# A nanobody against a DUF1214 domain-containing protein

The target was a DUF1214 domain-containing protein from Hyphomicrobiales.

Target sequence: MPVSFARLNTYQLRFAPNQLPPVKGFWSLTMYDKDMFFVANPINRYSMSLRTNPVREPDGSLIIYVQNESPGPGKEANWLPAPKERFDLMMRLYWPDENTPSILDGSWIIPAITKVD

Starting nanobody, numbered sequentially like the target: QVQLQESGGGLVQAGGSLRLSCAASGRTSSLYQMGWFRQAPGKEREFVATVILINGSTVYADFVKGRFTLSRDNAKNMVYLQMNSLKPEDTAVYYCGASREILLGSAPSFWSYWGQGTQVTVSS

Backbone model:
Amino acid sequence: MPVSFARLNTYQLRFAPNQLPPVKGFWSLTMYDKDMFFVANPINRYSMSLRTNPVREPDGSLIIYVQNESPGPGKEANWLPAPKERFDLMMRLYWPDENTPSILDGSWIIPAITKVD
Amino acid sequence: QVQLQESGGGLVQAGGSLRLSCAASGRTSSLYQMGWFRQAPGKEREFVATVILINGSTVYADFVKGRFTLSRDNAKNMVYLQMNSLKPEDTAVYYCGASREILLGSAPSFWSYWGQGTQVTVSS
Repeated sequence: MPVSFARLNTYQLRFAPNQLPPVKGFWSLTMYDKDMFFVANPINRYSMSLRTNPVREPDGSLIIYVQNESPGPGKEANWLPAPKERFDLMMRLYWPDENTPSILDGSWIIPAITKVD
Repeated sequence: QVQLQESGGGLVQAGGSLRLSCAASGRTSSLYQMGWFRQAPGKEREFVATVILINGSTVYADFVKGRFTLSRDNAKNMVYLQMNSLKPEDTAVYYCGASREILLGSAPSFWSYWGQGTQVTVSS
């Protein structure tokens, strides 16, 4: 699924339990507006990674809430605030684990992105 | 540090096929993603397809609807766009792009490297 993230829409990114980015170091997911600037937000959060301690679902999956409004107090640990305008997400991998079959055999899948109504 | 060169464009009748190629040279080991965009006269550059270079995962724009297939030859540092069932609406300059990051959206401004483009013209 594509493409340009539309303004004012709400999205979820879901990493399946065994589909976190396969890295020896760490990975990050950074929010940018259409002009490649960081986006001011109430919690001063500009990126997500495992180092920001997001909460896992009981099945081990990881859901990131990509939206302008807070997803609620129980979900703010997993909130990556989005602007009201168009935006994009950039994922960086630090020291990818090239020895795991998930990288070399195509079994690692980019996280599913779902528009939420 | 990375140069991209497209080839394979041309004139084709509606319903026909073309295969575009993009050769990457220079410091290609730093690339995580390559892809194709297109730009028709008077329009913004729009996403067509992308591949994650480590594992070959592909993503296509909705308008592709299975008509185009993106593939990669790791040994040759090449990506290909096989375009089938071409429509006059596919007429555009097609650009190869590359990135040192994994880009989850489609905005062209996030891509670091671009080729010069190859013209595809689909006659009705």

All structures and outcomes described here were computed from a model, and none was measured.

## The strand and loops around target Arg92

The first candidate carried N55F in CDR2, where binder Asn55 had touched target Gly106 and hydrogen-bonded to the backbone of target Trp108. Predicted affinity was higher, and this became the running best. Phe55 lay against target Pro22, Leu93 and Trp108, while its backbone bonded to that of target Gly106. An aromatic ring probably suited these nonpolar neighbors better than a small amide did.

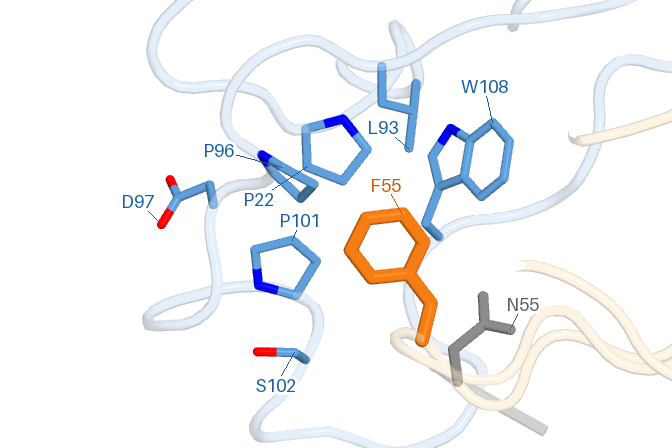
N55F near target Pro22, Leu93 and Trp108, with the old side chain gray, the new one orange and target residues blue. In every panel, a dashed line is a polar contact in that particular model; some don't hold up in repeat predictions, and the text doesn't count them.

Next came S99I+E101P in CDR3. Binder Ser99 had no stable contact, whereas Glu101 touched target Met90 and formed a salt bridge with target Arg92. Computed binding went down sharply, and the pair was dropped. No reliable complex emerged. Losing the salt bridge or constraining the loop with proline could have been responsible, although neither mutation was tested alone.

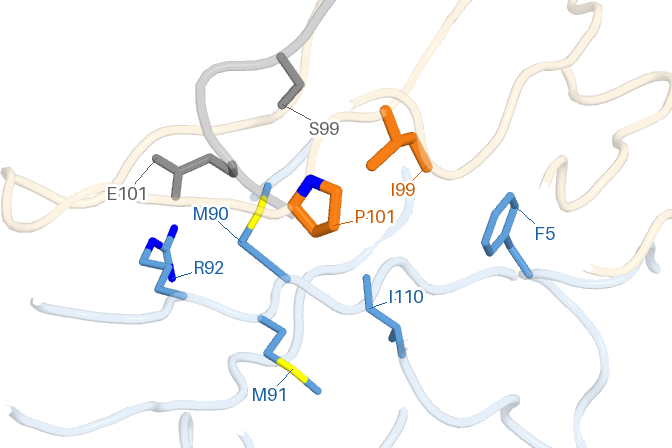
S99I+E101P beside target Met90, Met91 and Arg92.

In Y32M+A107F, binder Tyr32 of CDR1 had hydrogen-bonded to the backbone of target Leu93, and Ala107 of CDR3 had grazed target Arg86 and Asp88. The calculation favored the pair, and both mutations were kept. Met32 only brushed target Leu93, but Phe107 rested on target Arg86, and framework Arg72 gained a hydrogen bond to the backbone of target Leu104. The added packing may have helped, but the credit could not be divided.

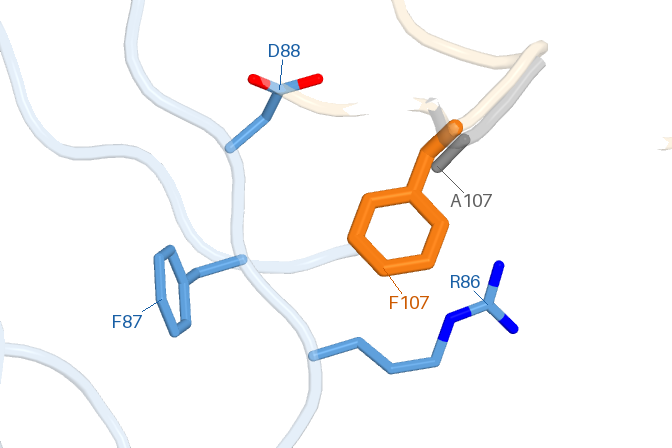
A107F beside target Arg86, Phe87 and Asp88.

## The loops bearing target Pro96 and Trp108

I54A shortened a CDR2 side chain that had rested on target Pro96. It was expected to reduce affinity and was not retained. Ala54 scarcely reached target Pro96 and Glu98, and the hydrogen bonds from binder Phe55 and Arg72 disappeared. Despite some new packing elsewhere, a methyl group was probably too small to cover the proline.

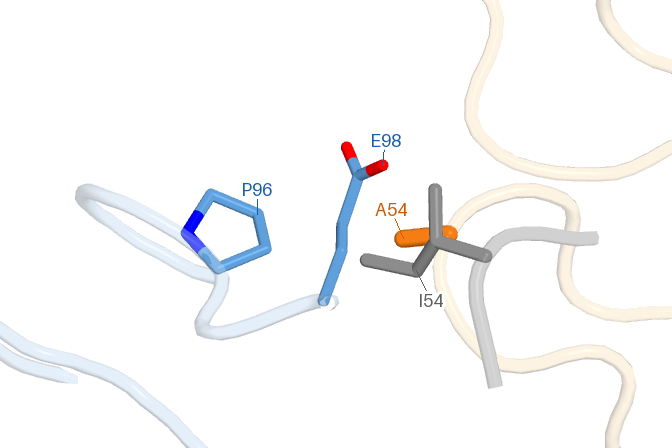
I54A beside target Pro96 and Glu98.

I102W+S106Y placed two aromatic residues in CDR3. Binder Ile102 had contacted target Met91 and Leu93 and shared a backbone hydrogen bond with Met91, while Ser106 had skimmed target Asp88. Predicted affinity was lower, so the running best stood. Trp102 kept the old contacts and added target Trp108 and Ile110, while Tyr106 made only glancing contact. However, binder Phe55 and Ser57 lost their hydrogen bonds, suggesting that the extra bulk disturbed CDR2.

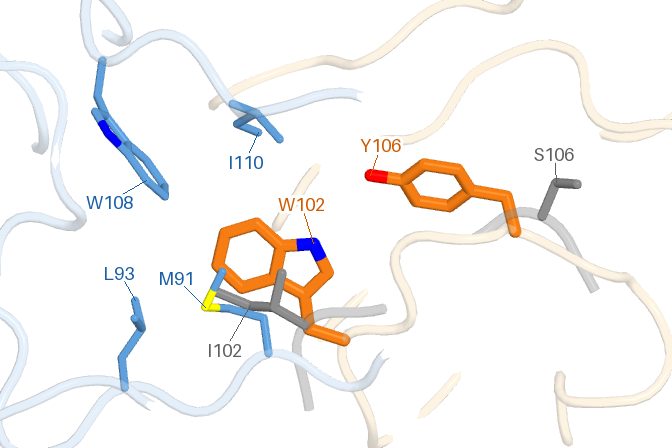
I102W+S106Y with target Met91, Leu93, Trp108 and Ile110.

The next candidate was S57E+F107L. In CDR2, Ser57 had touched target Trp108 and Ile110 and hydrogen-bonded to the Trp108 backbone; binder Phe107 had leaned on target Arg86. The pair was disfavored by the calculation and discarded. Glu57 lay against target Ile109 and Ile110 without that bond, and Leu107 engaged target Lys34, Phe87 and Asp88. Binder Phe55 and Arg72 also lost hydrogen bonds, and these losses may have outweighed the new contacts.

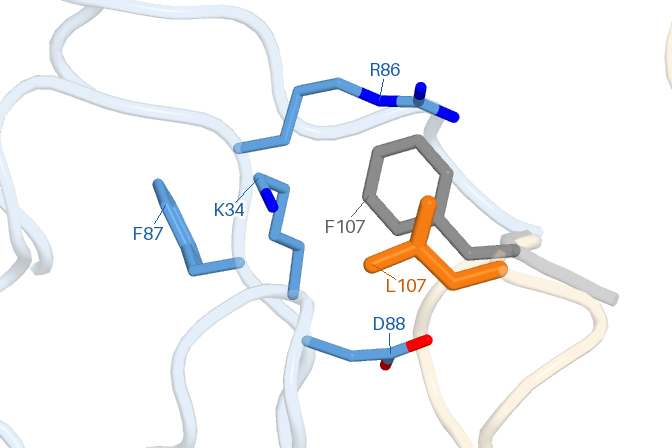
F107L among target Lys34, Arg86, Phe87 and Asp88.

F55D+S109G altered both CDR2 and CDR3. Binder Phe55 had been nestled among target Pro22, Leu93, Ile103, Leu104 and Trp108, whereas Ser109 had only grazed target Lys34. Computed binding went down, and neither mutation was kept. Asp55 merely brushed target Trp108, Ile109 and Ile110, and Gly109 hardly met target Met36. The likelier cause was the exchange of a ring for a carboxylate, which is costly to bury among nonpolar groups.

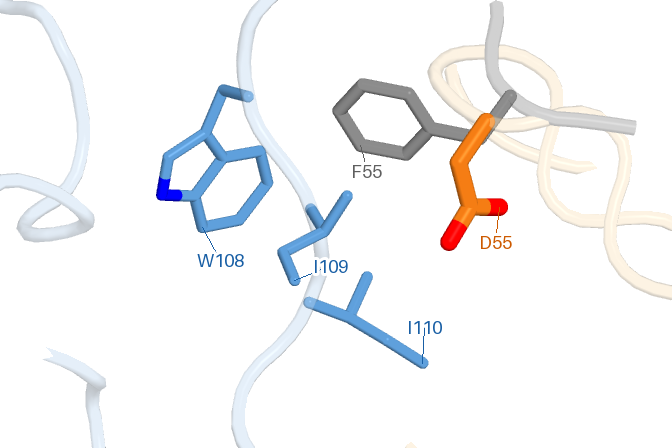
F55D near target Trp108, Ile109 and Ile110, with the old binder laid onto the new pose.

## CDR3 along the target's strands

I102N put an amide in place of the binder isoleucine that lay against target Met91 and Leu93. Predicted affinity was much lower, and Ile102 stayed. The model could not place this binder with confidence, so the new contacts were unknown. Asparagine is not much smaller than isoleucine, which suggested that the site depended on nonpolar character.

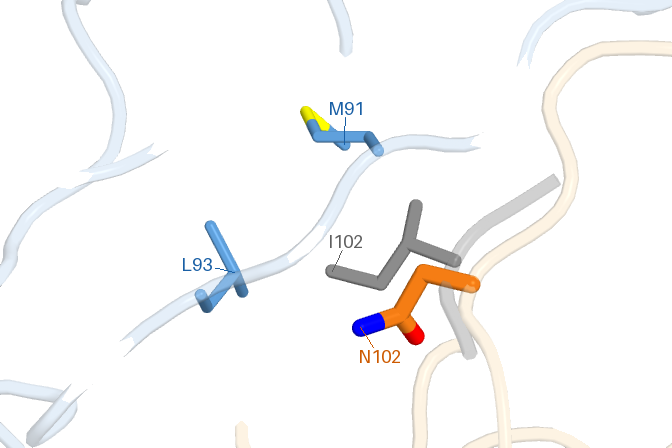
I102N beside target Met91 and Leu93.

In G56N+L104M, Gly56 of CDR2 had lightly touched target Gly106. Binder Leu104 had sat among target Leu13, Leu29, Leu89 and Met91, its backbone bonded to that of Leu89. The calculation strongly disfavored the pair, which was dropped. Met104 nevertheless kept those contacts and added target Ile110 and Pro111, while Asn56 remained peripheral and binder Ser57 and Val59 lost packing. The contacts did not readily explain so large a decline.

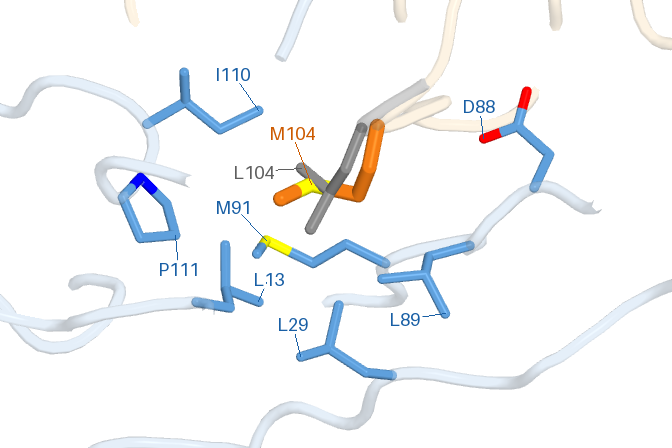
L104M among target Leu13, Leu29, Leu89, Met91, Ile110 and Pro111.

L104E+F110W replaced the same leucine along with binder Phe110, which had contacted target Tyr32, Met36 and Asp88. Computed binding went down steeply, leaving the running best unchanged. There was no trustworthy pose to inspect. A charge in the hydrophobic cluster was a plausible cause, though the larger ring at binder position 110 might also have contributed.

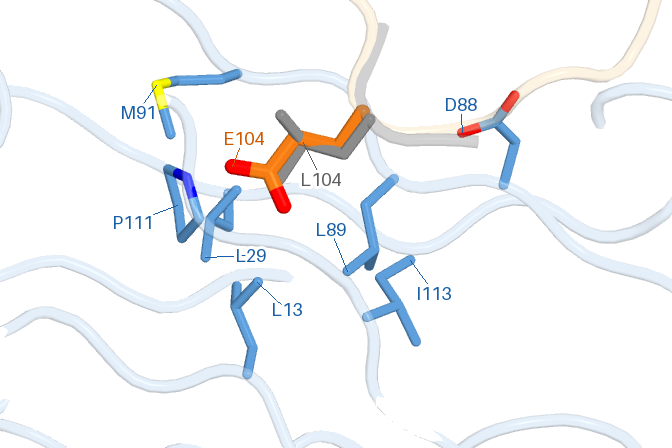
L104E near target Leu13, Leu29, Leu89 and Met91, with the variant laid onto the earlier design's pose.

## The surface around target Leu93

M32N changed the CDR1 methionine that just reached target Leu93. This mutation was expected to reduce affinity, and Met32 was retained. Asn32 had no persistent target contact, and binder Arg72 lost its hydrogen bond. With so little direct contact at stake, the effect may have been indirect.

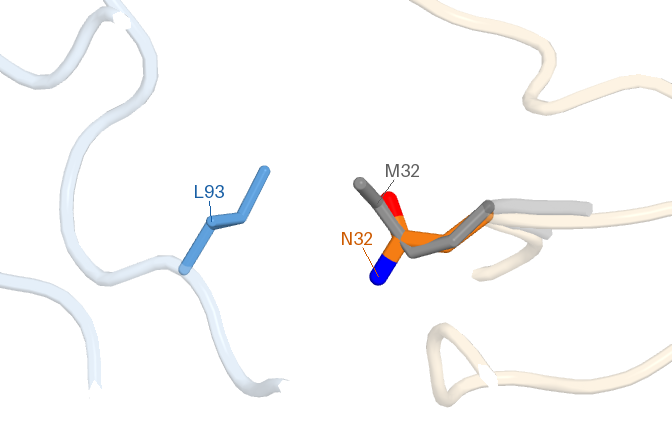
M32N beside target Leu93.

F55W+L103N enlarged the binder ring lying against target Pro22, Leu93 and Trp108 and replaced a CDR3 leucine that had rested on target Met90. Predicted affinity was lower, and the pair was set aside. Trp55 kept those three neighbors and bonded to the backbone of target Asp97, but lost target Ile103, Leu104 and Gly106. Asn103 only skimmed target Leu89 and Met90. Poorer nonpolar packing at either site could have accounted for the result.

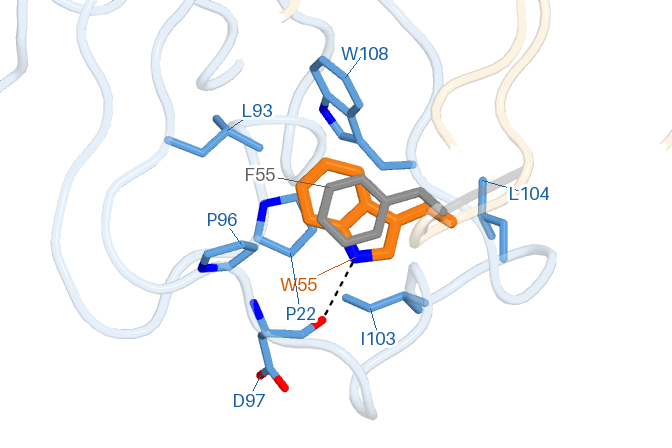
F55W among target Pro22, Leu93, Pro96, Asp97 and Trp108.

F55D was then tried alone, removing the ring from the same nonpolar patch. The calculation disfavored it, and Phe55 remained. Asp55 made only faint contacts, binder Ile54 left target Pro96, and binder Ser57 lost its hold on target Trp108. Aspartate was thus unfavorable even without S109G, probably because the ring had helped seat the rest of CDR2.

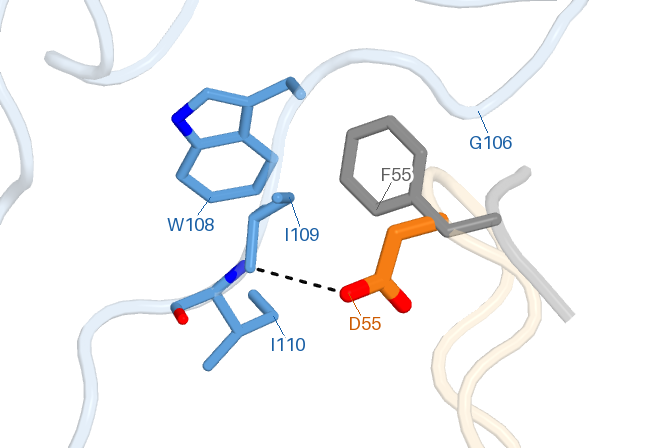
F55D near target Gly106, Trp108, Ile109 and Ile110, with the old binder laid onto the new pose.

## The region around target Asp88

G105R added a long side chain in CDR3, where Gly105 had offered only a backbone hydrogen bond to target Asp88. Computed binding went up, giving a new running best. Arg105 preserved that bond and lay against target Tyr11, Phe87, Asp88 and Ile113, while binder Leu104 traded target Leu29 for Ile113. No salt bridge appeared, so the benefit probably came from covering more surface.

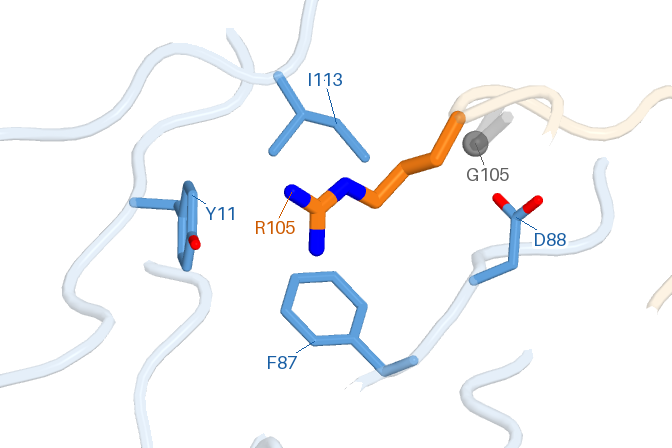
G105R among target Tyr11, Phe87, Asp88 and Ile113.

In I54W+F110N, binder Ile54 had contacted target Pro96 and Glu98, and Phe110 had spread across target Tyr32, Asp33, Met36, Phe87 and Asp88. The pair was expected to reduce affinity greatly and was rejected. Trp54 kept the same partners, but Asn110 retained only target Met36 and Asp88, with a hydrogen bond to the latter. That bond may have been poor compensation for the lost ring, although harm from Trp54 could not be excluded.

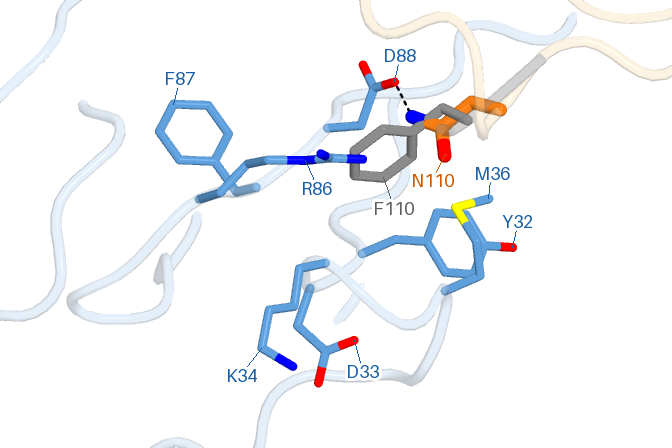
F110N near target Tyr32, Asp33, Met36, Phe87 and Asp88.

V59L+F107M changed Val59 of CDR2, which had touched target Ile110, and binder Phe107, which had touched target Arg86. Predicted affinity was higher, and both mutations were kept. Leu59 stayed on target Ile110, while Met107 lay along target Arg86, Phe87 and Asp88, bonding to Asp88 through its own backbone. Framework Glu44 gained a salt bridge with target Arg86. Flexible methionine may have fitted this surface better than a ring, but its effect was not isolated.

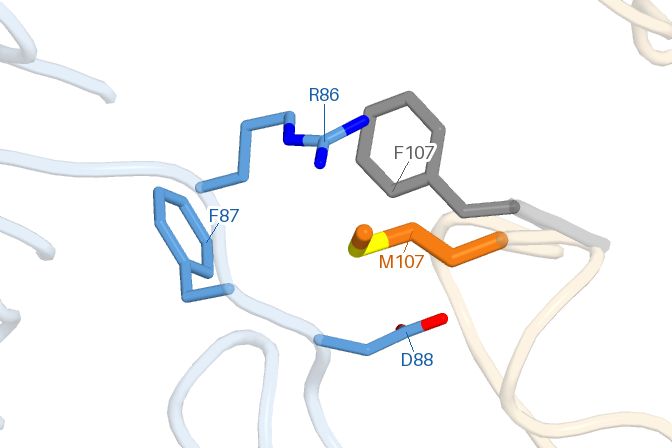
F107M beside target Arg86, Phe87 and Asp88.

## The interface as a whole

The best design carried Y32M+N55F+V59L+G105R+A107M, and its predicted affinity was much higher than that of the starting nanobody.

Final sequence: QVQLQESGGGLVQAGGSLRLSCAASGRTSSLMQMGWFRQAPGKEREFVATVILIFGSTLYADFVKGRFTLSRDNAKNMVYLQMNSLKPEDTAVYYCGASREILLRSMPSFWSYWGQGTQVTVSS

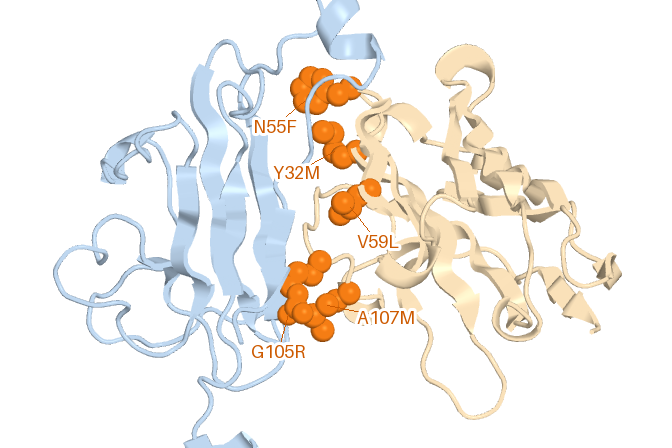
The final complex, with the target pale blue, the binder pale orange and side chains that differ from the start as orange spheres.

The predictions favored a CDR3 that paired its backbone with target Leu89 and Met91 and covered the nearby surface with nonpolar side chains: aliphatic Ile102, Leu103 and Leu104, and aromatic Phe110. Binder Glu101 supplied a salt bridge to target Arg92, and the long, flexible Arg105 and Met107 lay over target Phe87 and Asp88.

In CDR2, they favored phenylalanine at 55 against target Pro22, Leu93 and Trp108, supported by isoleucine at 54, a small hydrogen-bonding serine at 57 and an aliphatic residue at 59. The evidence was clearest for binder Met32, Ile54, Phe55, Ile102 and Arg105, whose positions were tested by single mutations.

The calculation disfavored polar or charged replacements at binder positions 32, 55 and 102, and truncation at 54. Paired mutations also cautioned against proline at 101, glutamate at 104 and asparagine at 103 or 110. Wider contact alone was not enough: Trp102 and Met104 each reached more of the target, but in candidates that lost CDR2 contacts and had lower predicted affinity.